Side-chain swaps in a minibinder against an Hsp90 ATPase activator homologue domain

The binder covered a short, largely nonpolar stretch of helix on the target, together with the loops around it. The target was the Activator of Hsp90 ATPase homologue 1/2-like C-terminal domain-containing protein from Alphaproteobacteria, and the binder was a 64-residue helical minibinder. All structures and outcomes here were computed, and none was tested experimentally.

Target sequence: MSPVQKTIWIDAPMDIVHSYFTDGDKMAQWAGRAATLEPRPGGLYRLDMGAGGVIEGQFLEVTATRIVQRVGTQETTGTFRIVITLSPEATGTRVDITHEGLVPPFSQIAARGWDHHLARLSVVANGGTVGPDSLCDKPMQDLA

Starting binder: METIEELKKELDNPDLTEEELRDLIDEILDAYLAEKGLPKEMMSEIAKAFEEGDYELIAEILKR

The predicted pose of the binder on its target:
């Protein structure tokens, strides 16, 4: 089973983009409605998606260019590794996401979720704002 | 674009290759996720069947 892979370019400095993955108040601007993040090996990862459930687990690695976490929900069987790699590219930052181990339909749900969230990240990392996260409005199985 | 019900009828084709069956299952799952979502217990059953590589069971679940 191939992992879910996503790539996006964001016109923002790498340290700014990094902070949106490691600061809970910043994460809550683009994903979910609240987040508790302890960005260090073994640190807590908790993202409240409202009706969509809670995504939780641990950080495994946090460096300037690489964030690895292992997270899951009650809907999935177990936890799954997410690797986030940040690279300078032109005036901005390339973000590569690899979300490992999910099978259909959870892998397809995750792929759709990443598309939604990465678009929102691009806006907030450039100093814009987005409204509340619509993925918090319904359980995961009711969202397409 | 075929409806979910039209896609599900294609699961009854006895001549599908394993690859064609897998592709059809993916298309049906995408259609469900785009329109209706999947019932919670169906998602779990399908995921377990995928982990076991039992594509015939997945097809049976989807035809319910």

Each mutant was made from, and compared with, the best design up to that point, called the template. Swapped residues belong to the binder and their contact partners to the target.

The first mutant carried Ala34→Asp in helix 2, where alanine had only grazed Arg112 and Ala144. Predicted affinity increased, and this mutant became the template. The aspartate formed a salt bridge with Arg112, which probably explained the gain.

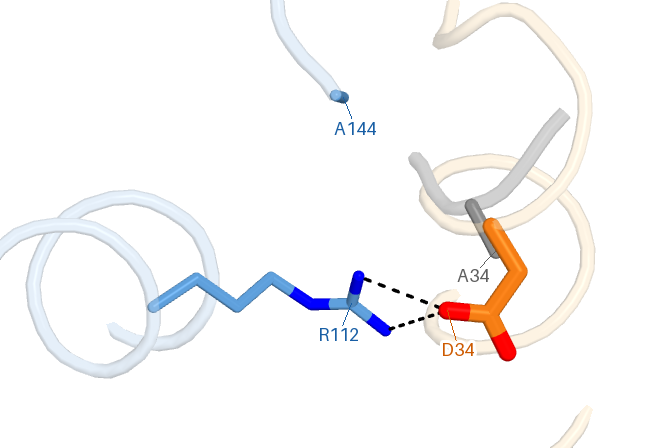
Ala34→Asp beside target Arg112 and Ala144, with the old side chain gray, the new one orange and target residues blue. Dashes in these pictures mark polar contacts in a single prediction; the discussion ignores those that don't recur across predictions.

Leu38→Ser changed a loop residue that lay against Pro105. The modelled interaction became much weaker. The binder could no longer be placed reliably, perhaps because a small polar side chain left the proline ring uncovered.

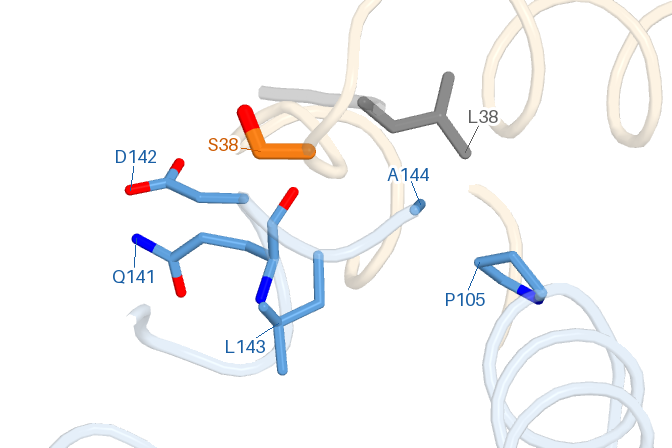
Leu38→Ser laid onto the earlier pose, near target Pro105 and Gln141 to Ala144.

Ile46→Trp, in helix 3, altered another neighbor of Pro105. This mutant came out far behind in the prediction. No dependable binding mode emerged, suggesting that the indole was too bulky for the space.

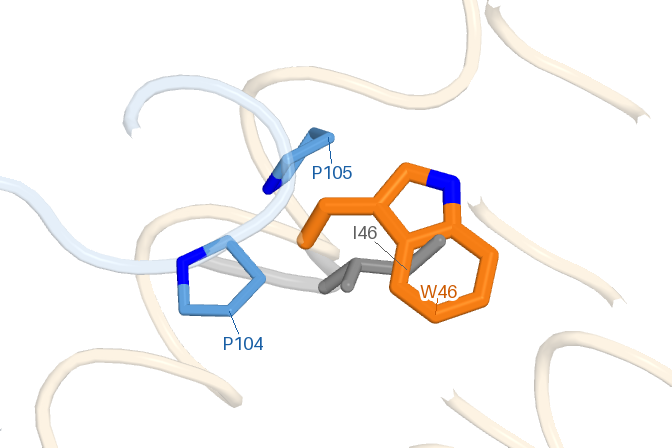
Ile46→Trp laid onto the earlier pose, near target Pro104 and Pro105.

Leu29→Phe replaced a helix 2 leucine resting on Gln108. Predicted affinity fell sharply. The binder's placement became uncertain, possibly because the rigid ring fitted poorly between the helices.

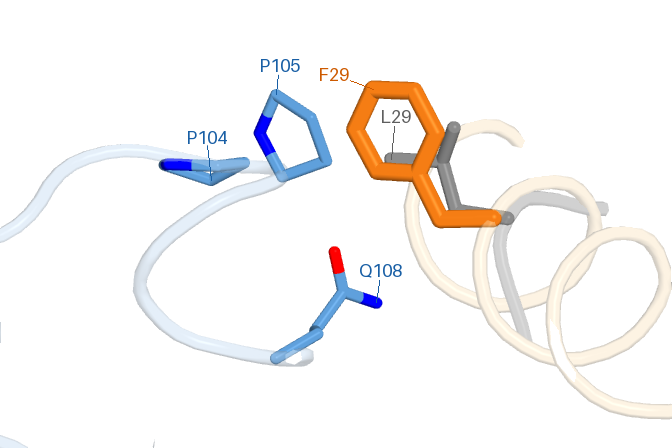
Leu29→Phe with target Pro104, Pro105 and Gln108.

Leu29→Thr exchanged the same Gln108 neighbor for a smaller residue. The mutant was predicted to bind more weakly. Threonine touched both Pro105 and Gln108, and binder Leu38 gained a backbone hydrogen bond to Gln141, but these apparently did not repay the lost hydrophobic bulk.

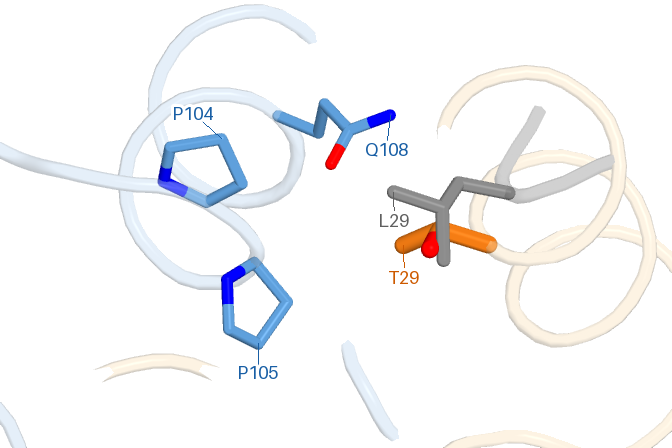
Leu29→Thr with target Pro104, Pro105 and Gln108.

Lys40→Ile and Phe50→Gln were combined in helix 3, where the lysine had brushed Glu75 and Gln141 and the phenylalanine had covered Val103 and Pro104. The pair greatly weakened the modelled interaction. No trustworthy arrangement remained. Losing the aromatic cover was a plausible cause, though the swaps could not be separated.

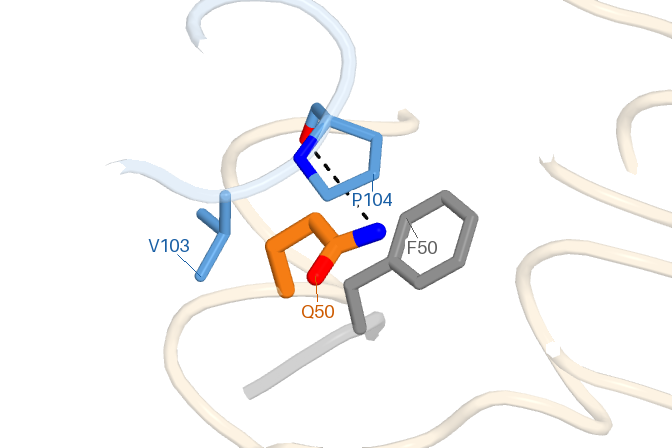
Phe50→Gln with target Val103 and Pro104.

Ser44→Phe changed a helix 3 residue with no lasting target contact. The mutant was predicted to bind more tightly and took over as the template. The new ring lay against Glu75 and Phe106, probably extending the buried nonpolar surface.

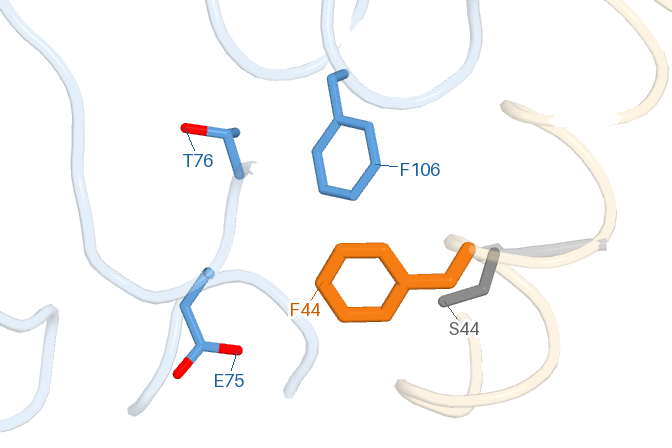
Ser44→Phe with target Glu75, Thr76 and Phe106.

Lys40→Met removed a lysine that now formed a salt bridge with Glu75 and touched Gln141. Predicted affinity was essentially unchanged, and the template kept lysine. Methionine met Phe106 and Met140 instead, so nonpolar contact seemed to offset the lost charge pair.

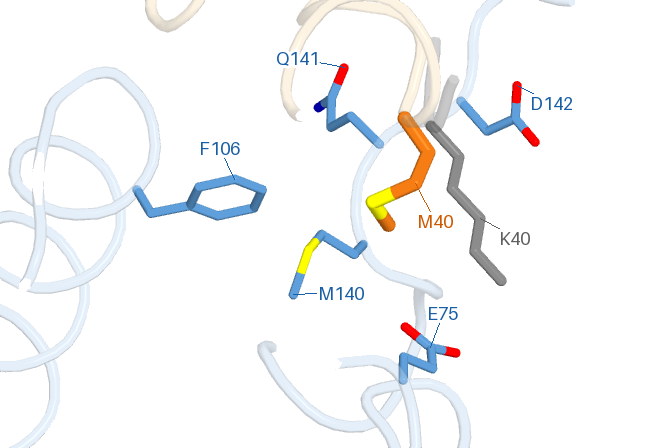
Lys40→Met with target Glu75, Phe106, Met140, Gln141 and Asp142.

Leu33→Asp altered the helix 2 leucine nestled among Gln108, Ile109 and Arg112. The modelled interaction got far weaker. The binder found no convincing position. Despite the nearby arginine, burying a carboxylate against Ile109 was probably too costly.

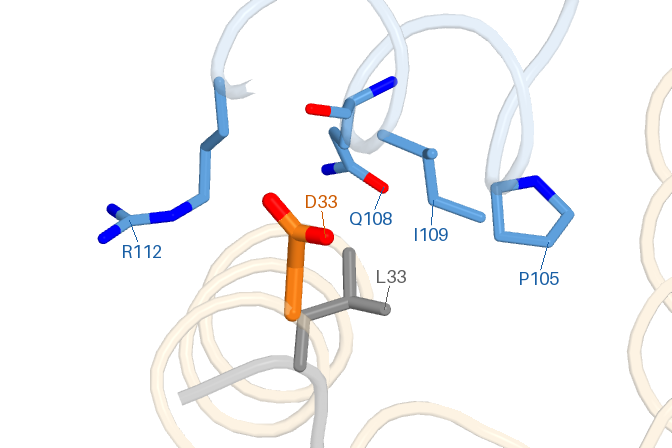
Leu33→Asp with target Pro105, Gln108, Ile109 and Arg112.

Pro39→Ile changed a loop residue that did not consistently reach the target. The mutant came out behind in the prediction. Isoleucine made no stable contact either, but binder Lys36 moved close to target Lys138. Repulsion between them, or a looser loop without proline, may have been responsible.

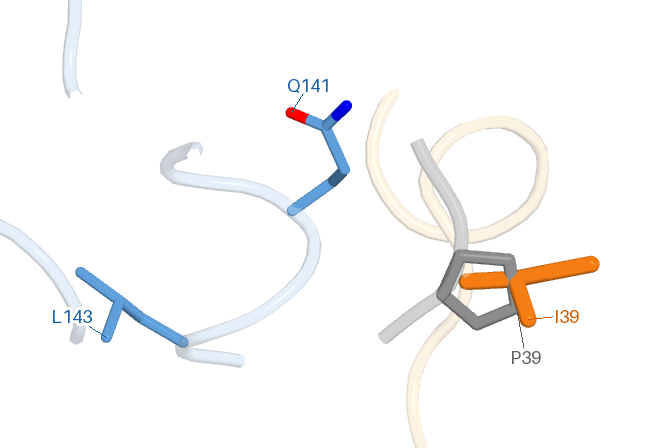
Pro39→Ile with target Gln141 and Leu143.

Asp34→Glu lengthened the side chain paired with Arg112. Predicted affinity decreased. The salt bridge survived and binder Lys36 gained contact with Leu143, so the contacts did not explain the loss. The longer, more flexible acid may have been costlier to hold in place.

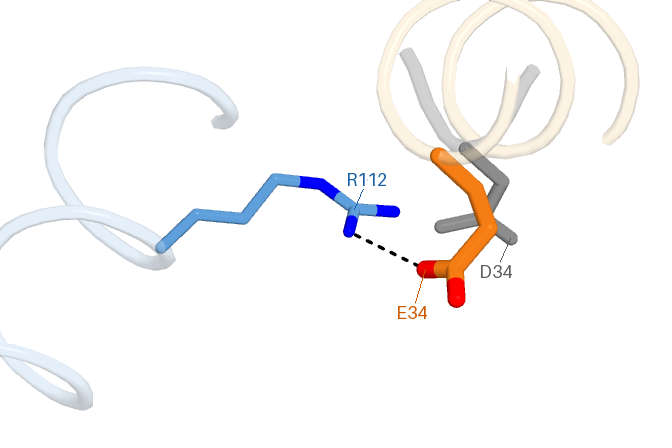
Asp34→Glu with target Arg112.

Leu33→Asp was then paired with Asp34→Gln, changing both the leucine against Gln108, Ile109 and Arg112 and the acid bridged to Arg112. Much weaker binding was predicted. The complex was again poorly defined, as with Leu33→Asp alone, so the glutamine's effect remained unknown.

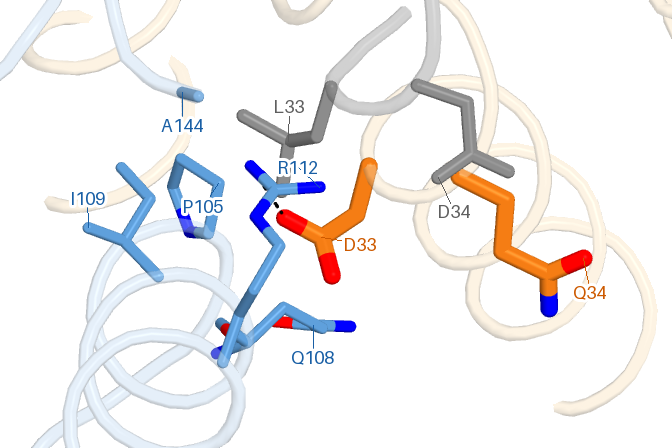
Leu33→Asp and Asp34→Gln with target Pro105, Gln108, Ile109, Arg112 and Ala144.

Ile25→Phe and Leu29→Ile were made together in helix 2. Ile25 had no regular target partner, while Leu29 by now touched Pro105 and Gln108. The modelled interaction got stronger, and both swaps entered the template. Phe25 stayed off the target and Ile29 kept the leucine's partners. Elsewhere in the binder, Met43 reached Met140, Asp26 traded a backbone hydrogen bond with Gln108 for a side-chain one, and Asp30 lost its hydrogen bond to Gln108. The helix may have settled more favorably, but neither swap could be credited alone.

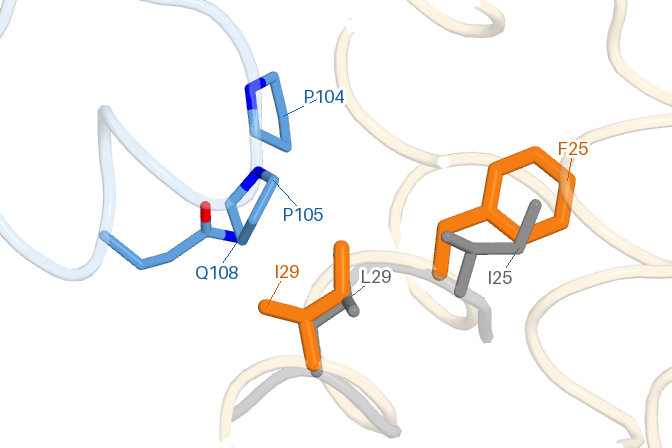
Leu29→Ile and Ile25→Phe with target Pro104, Pro105 and Gln108.

Asp30→Glu accompanied Phe50→Gln. The aspartate had held Arg112 through a salt bridge and a backbone hydrogen bond, and the phenylalanine lay over Val103 and Pro104. This mutant was predicted to bind more weakly. Glu30 kept the arginine contacts and added a hydrogen bond to Gln108, while Gln50 retained the ring's neighbors. Binder Asp26 reverted to its backbone hydrogen bond, and binder Met43 left Met140. A polar amide on a nonpolar patch may have outweighed the added bond.

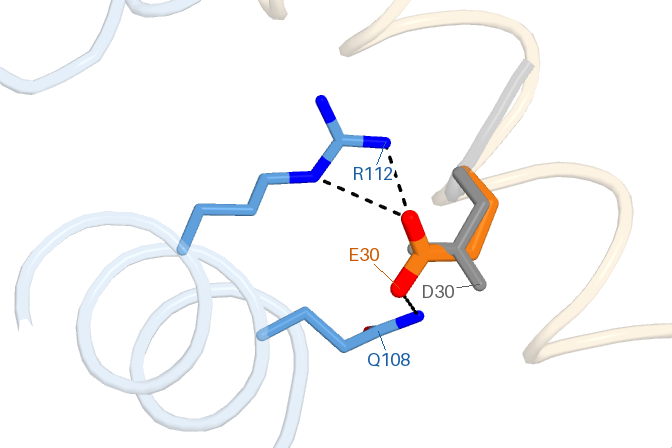
Asp30→Glu with target Gln108 and Arg112.

Ile29→Met replaced the branched residue against Pro105 and Gln108. Predicted affinity dropped steeply. Methionine touched only Gln108, and binder Met43 lost Met140, although binder Asp26 regained its backbone hydrogen bond. The position appeared to need a compact, branched hydrocarbon.

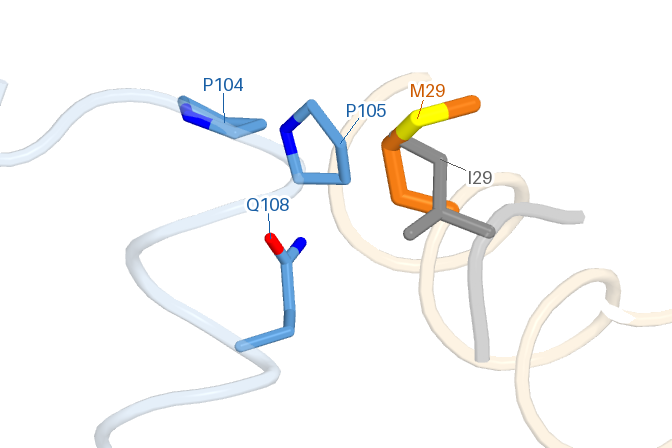
Ile29→Met with target Pro104, Pro105 and Gln108.

Leu33→Tyr and Phe50→Ala changed the leucine among Gln108, Ile109 and Arg112 and the ring over Val103 and Pro104. Together they lowered predicted affinity. Tyrosine gave up Gln108 for Ala144, and alanine reached only Val103. Binder Ile46 picked up Pro104, while binder Met43 lost Met140. Either a crowded site at 33 or a gap at 50 could have contributed.

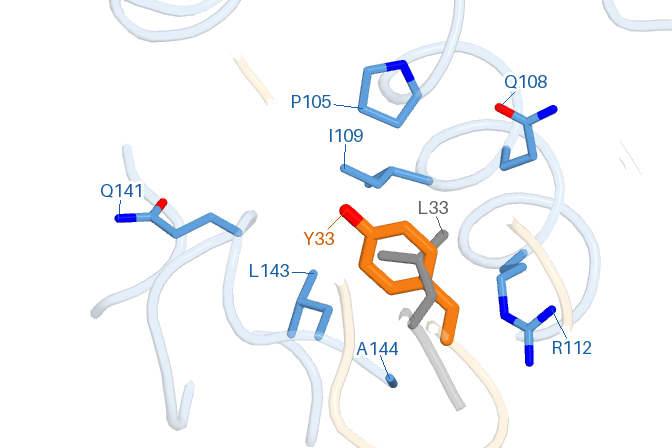
Leu33→Tyr with target Pro105, Gln108, Ile109, Arg112 and nearby loop residues.

Ile29→Phe was combined with Met43→Leu. The isoleucine had touched Pro105 and Gln108, and the helix 3 methionine Pro105, Phe106 and Met140. The prediction put this mutant far behind. Phe29 added Pro104, and Leu43 exchanged Met140 for Ile109. Phenylalanine at 29 had already fared badly alone, so the leucine was not necessarily at fault.

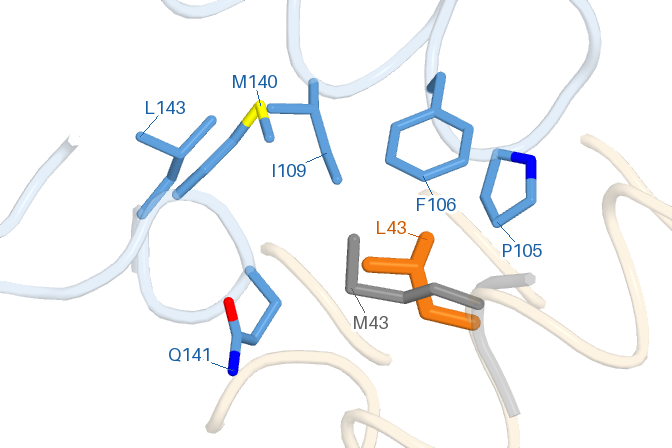
Met43→Leu with target Pro105, Phe106, Ile109, Met140, Gln141 and Leu143.

Ala47→Ile enlarged a helix 3 residue facing Phe106. The modelled interaction weakened greatly. Isoleucine touched Val103 and Pro105 as well, but the binder shifted, parting its Met43 from Met140, Phe44 from Phe106 and Glu51 from Val103. The extra bulk probably acted as a wedge.

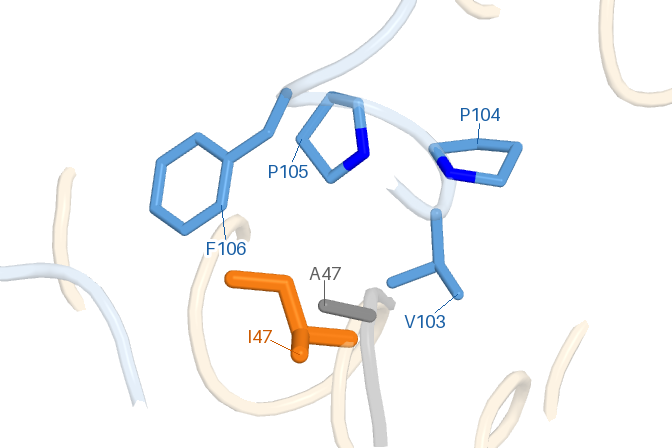
Ala47→Ile with target Val103, Pro104, Pro105 and Phe106.

Phe50→Ile changed only the ring over Val103 and Pro104. Weaker binding was predicted. Isoleucine kept Pro104 and reached Met1 but lost Val103, and binder Met43 lost Met140. A broad ring seemed to span this patch better than a smaller nonpolar group.

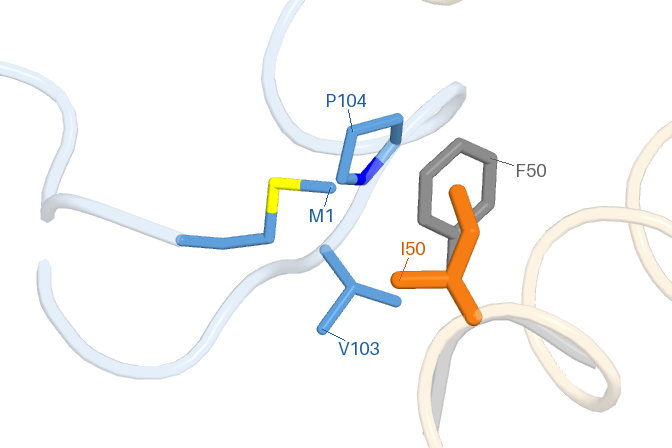
Phe50→Ile with target Met1, Val103 and Pro104.

The best design overall carried Ile25→Phe, Leu29→Ile, Ala34→Asp and Ser44→Phe. It was predicted to bind far more tightly than the starting binder, with a confidently modelled interface.

Final binder: METIEELKKELDNPDLTEEELRDLFDEIIDAYLDEKGLPKEMMFEIAKAFEEGDYELIAEILKR

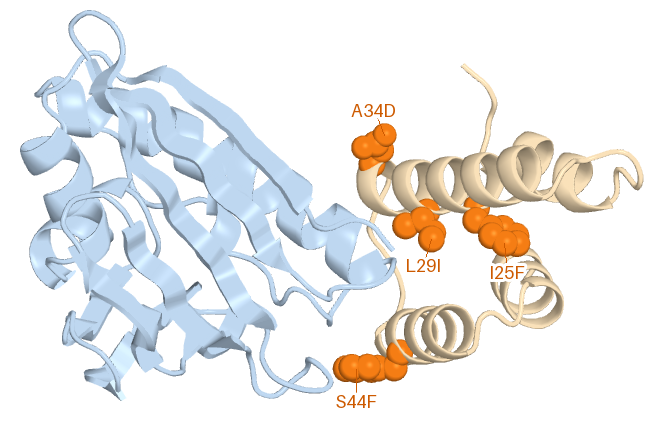
The final complex, with the target pale blue, the binder pale orange and side chains that differ from the start as orange spheres.

For this target, the predictions favored close-fitting nonpolar cover over Val103 to Ile109, flanked by complementary charges. Binder Ile29, Leu38, Met43 and Ile46 surrounded target Pro105, while binder Leu33 lay against target Ile109. Target Phe106 suited a phenylalanine at binder position 44 beside a small alanine at 47, and target Val103 and Pro104 suited a phenylalanine at 50. Target Arg112 paired with aspartates at 30 and 34, with aspartate preferred to glutamate at 34, and target Gln108 hydrogen-bonded to binder Asp26. Position 40 accepted either lysine or methionine, and Phe25 was supported only in combination with Ile29.

The predictions disfavored charge at binder position 33, a small polar residue at 38, added bulk at 46 or 47, and replacing Pro39 with isoleucine or Phe50 with a smaller residue. At 29 they favored isoleucine or leucine over threonine, methionine or phenylalanine.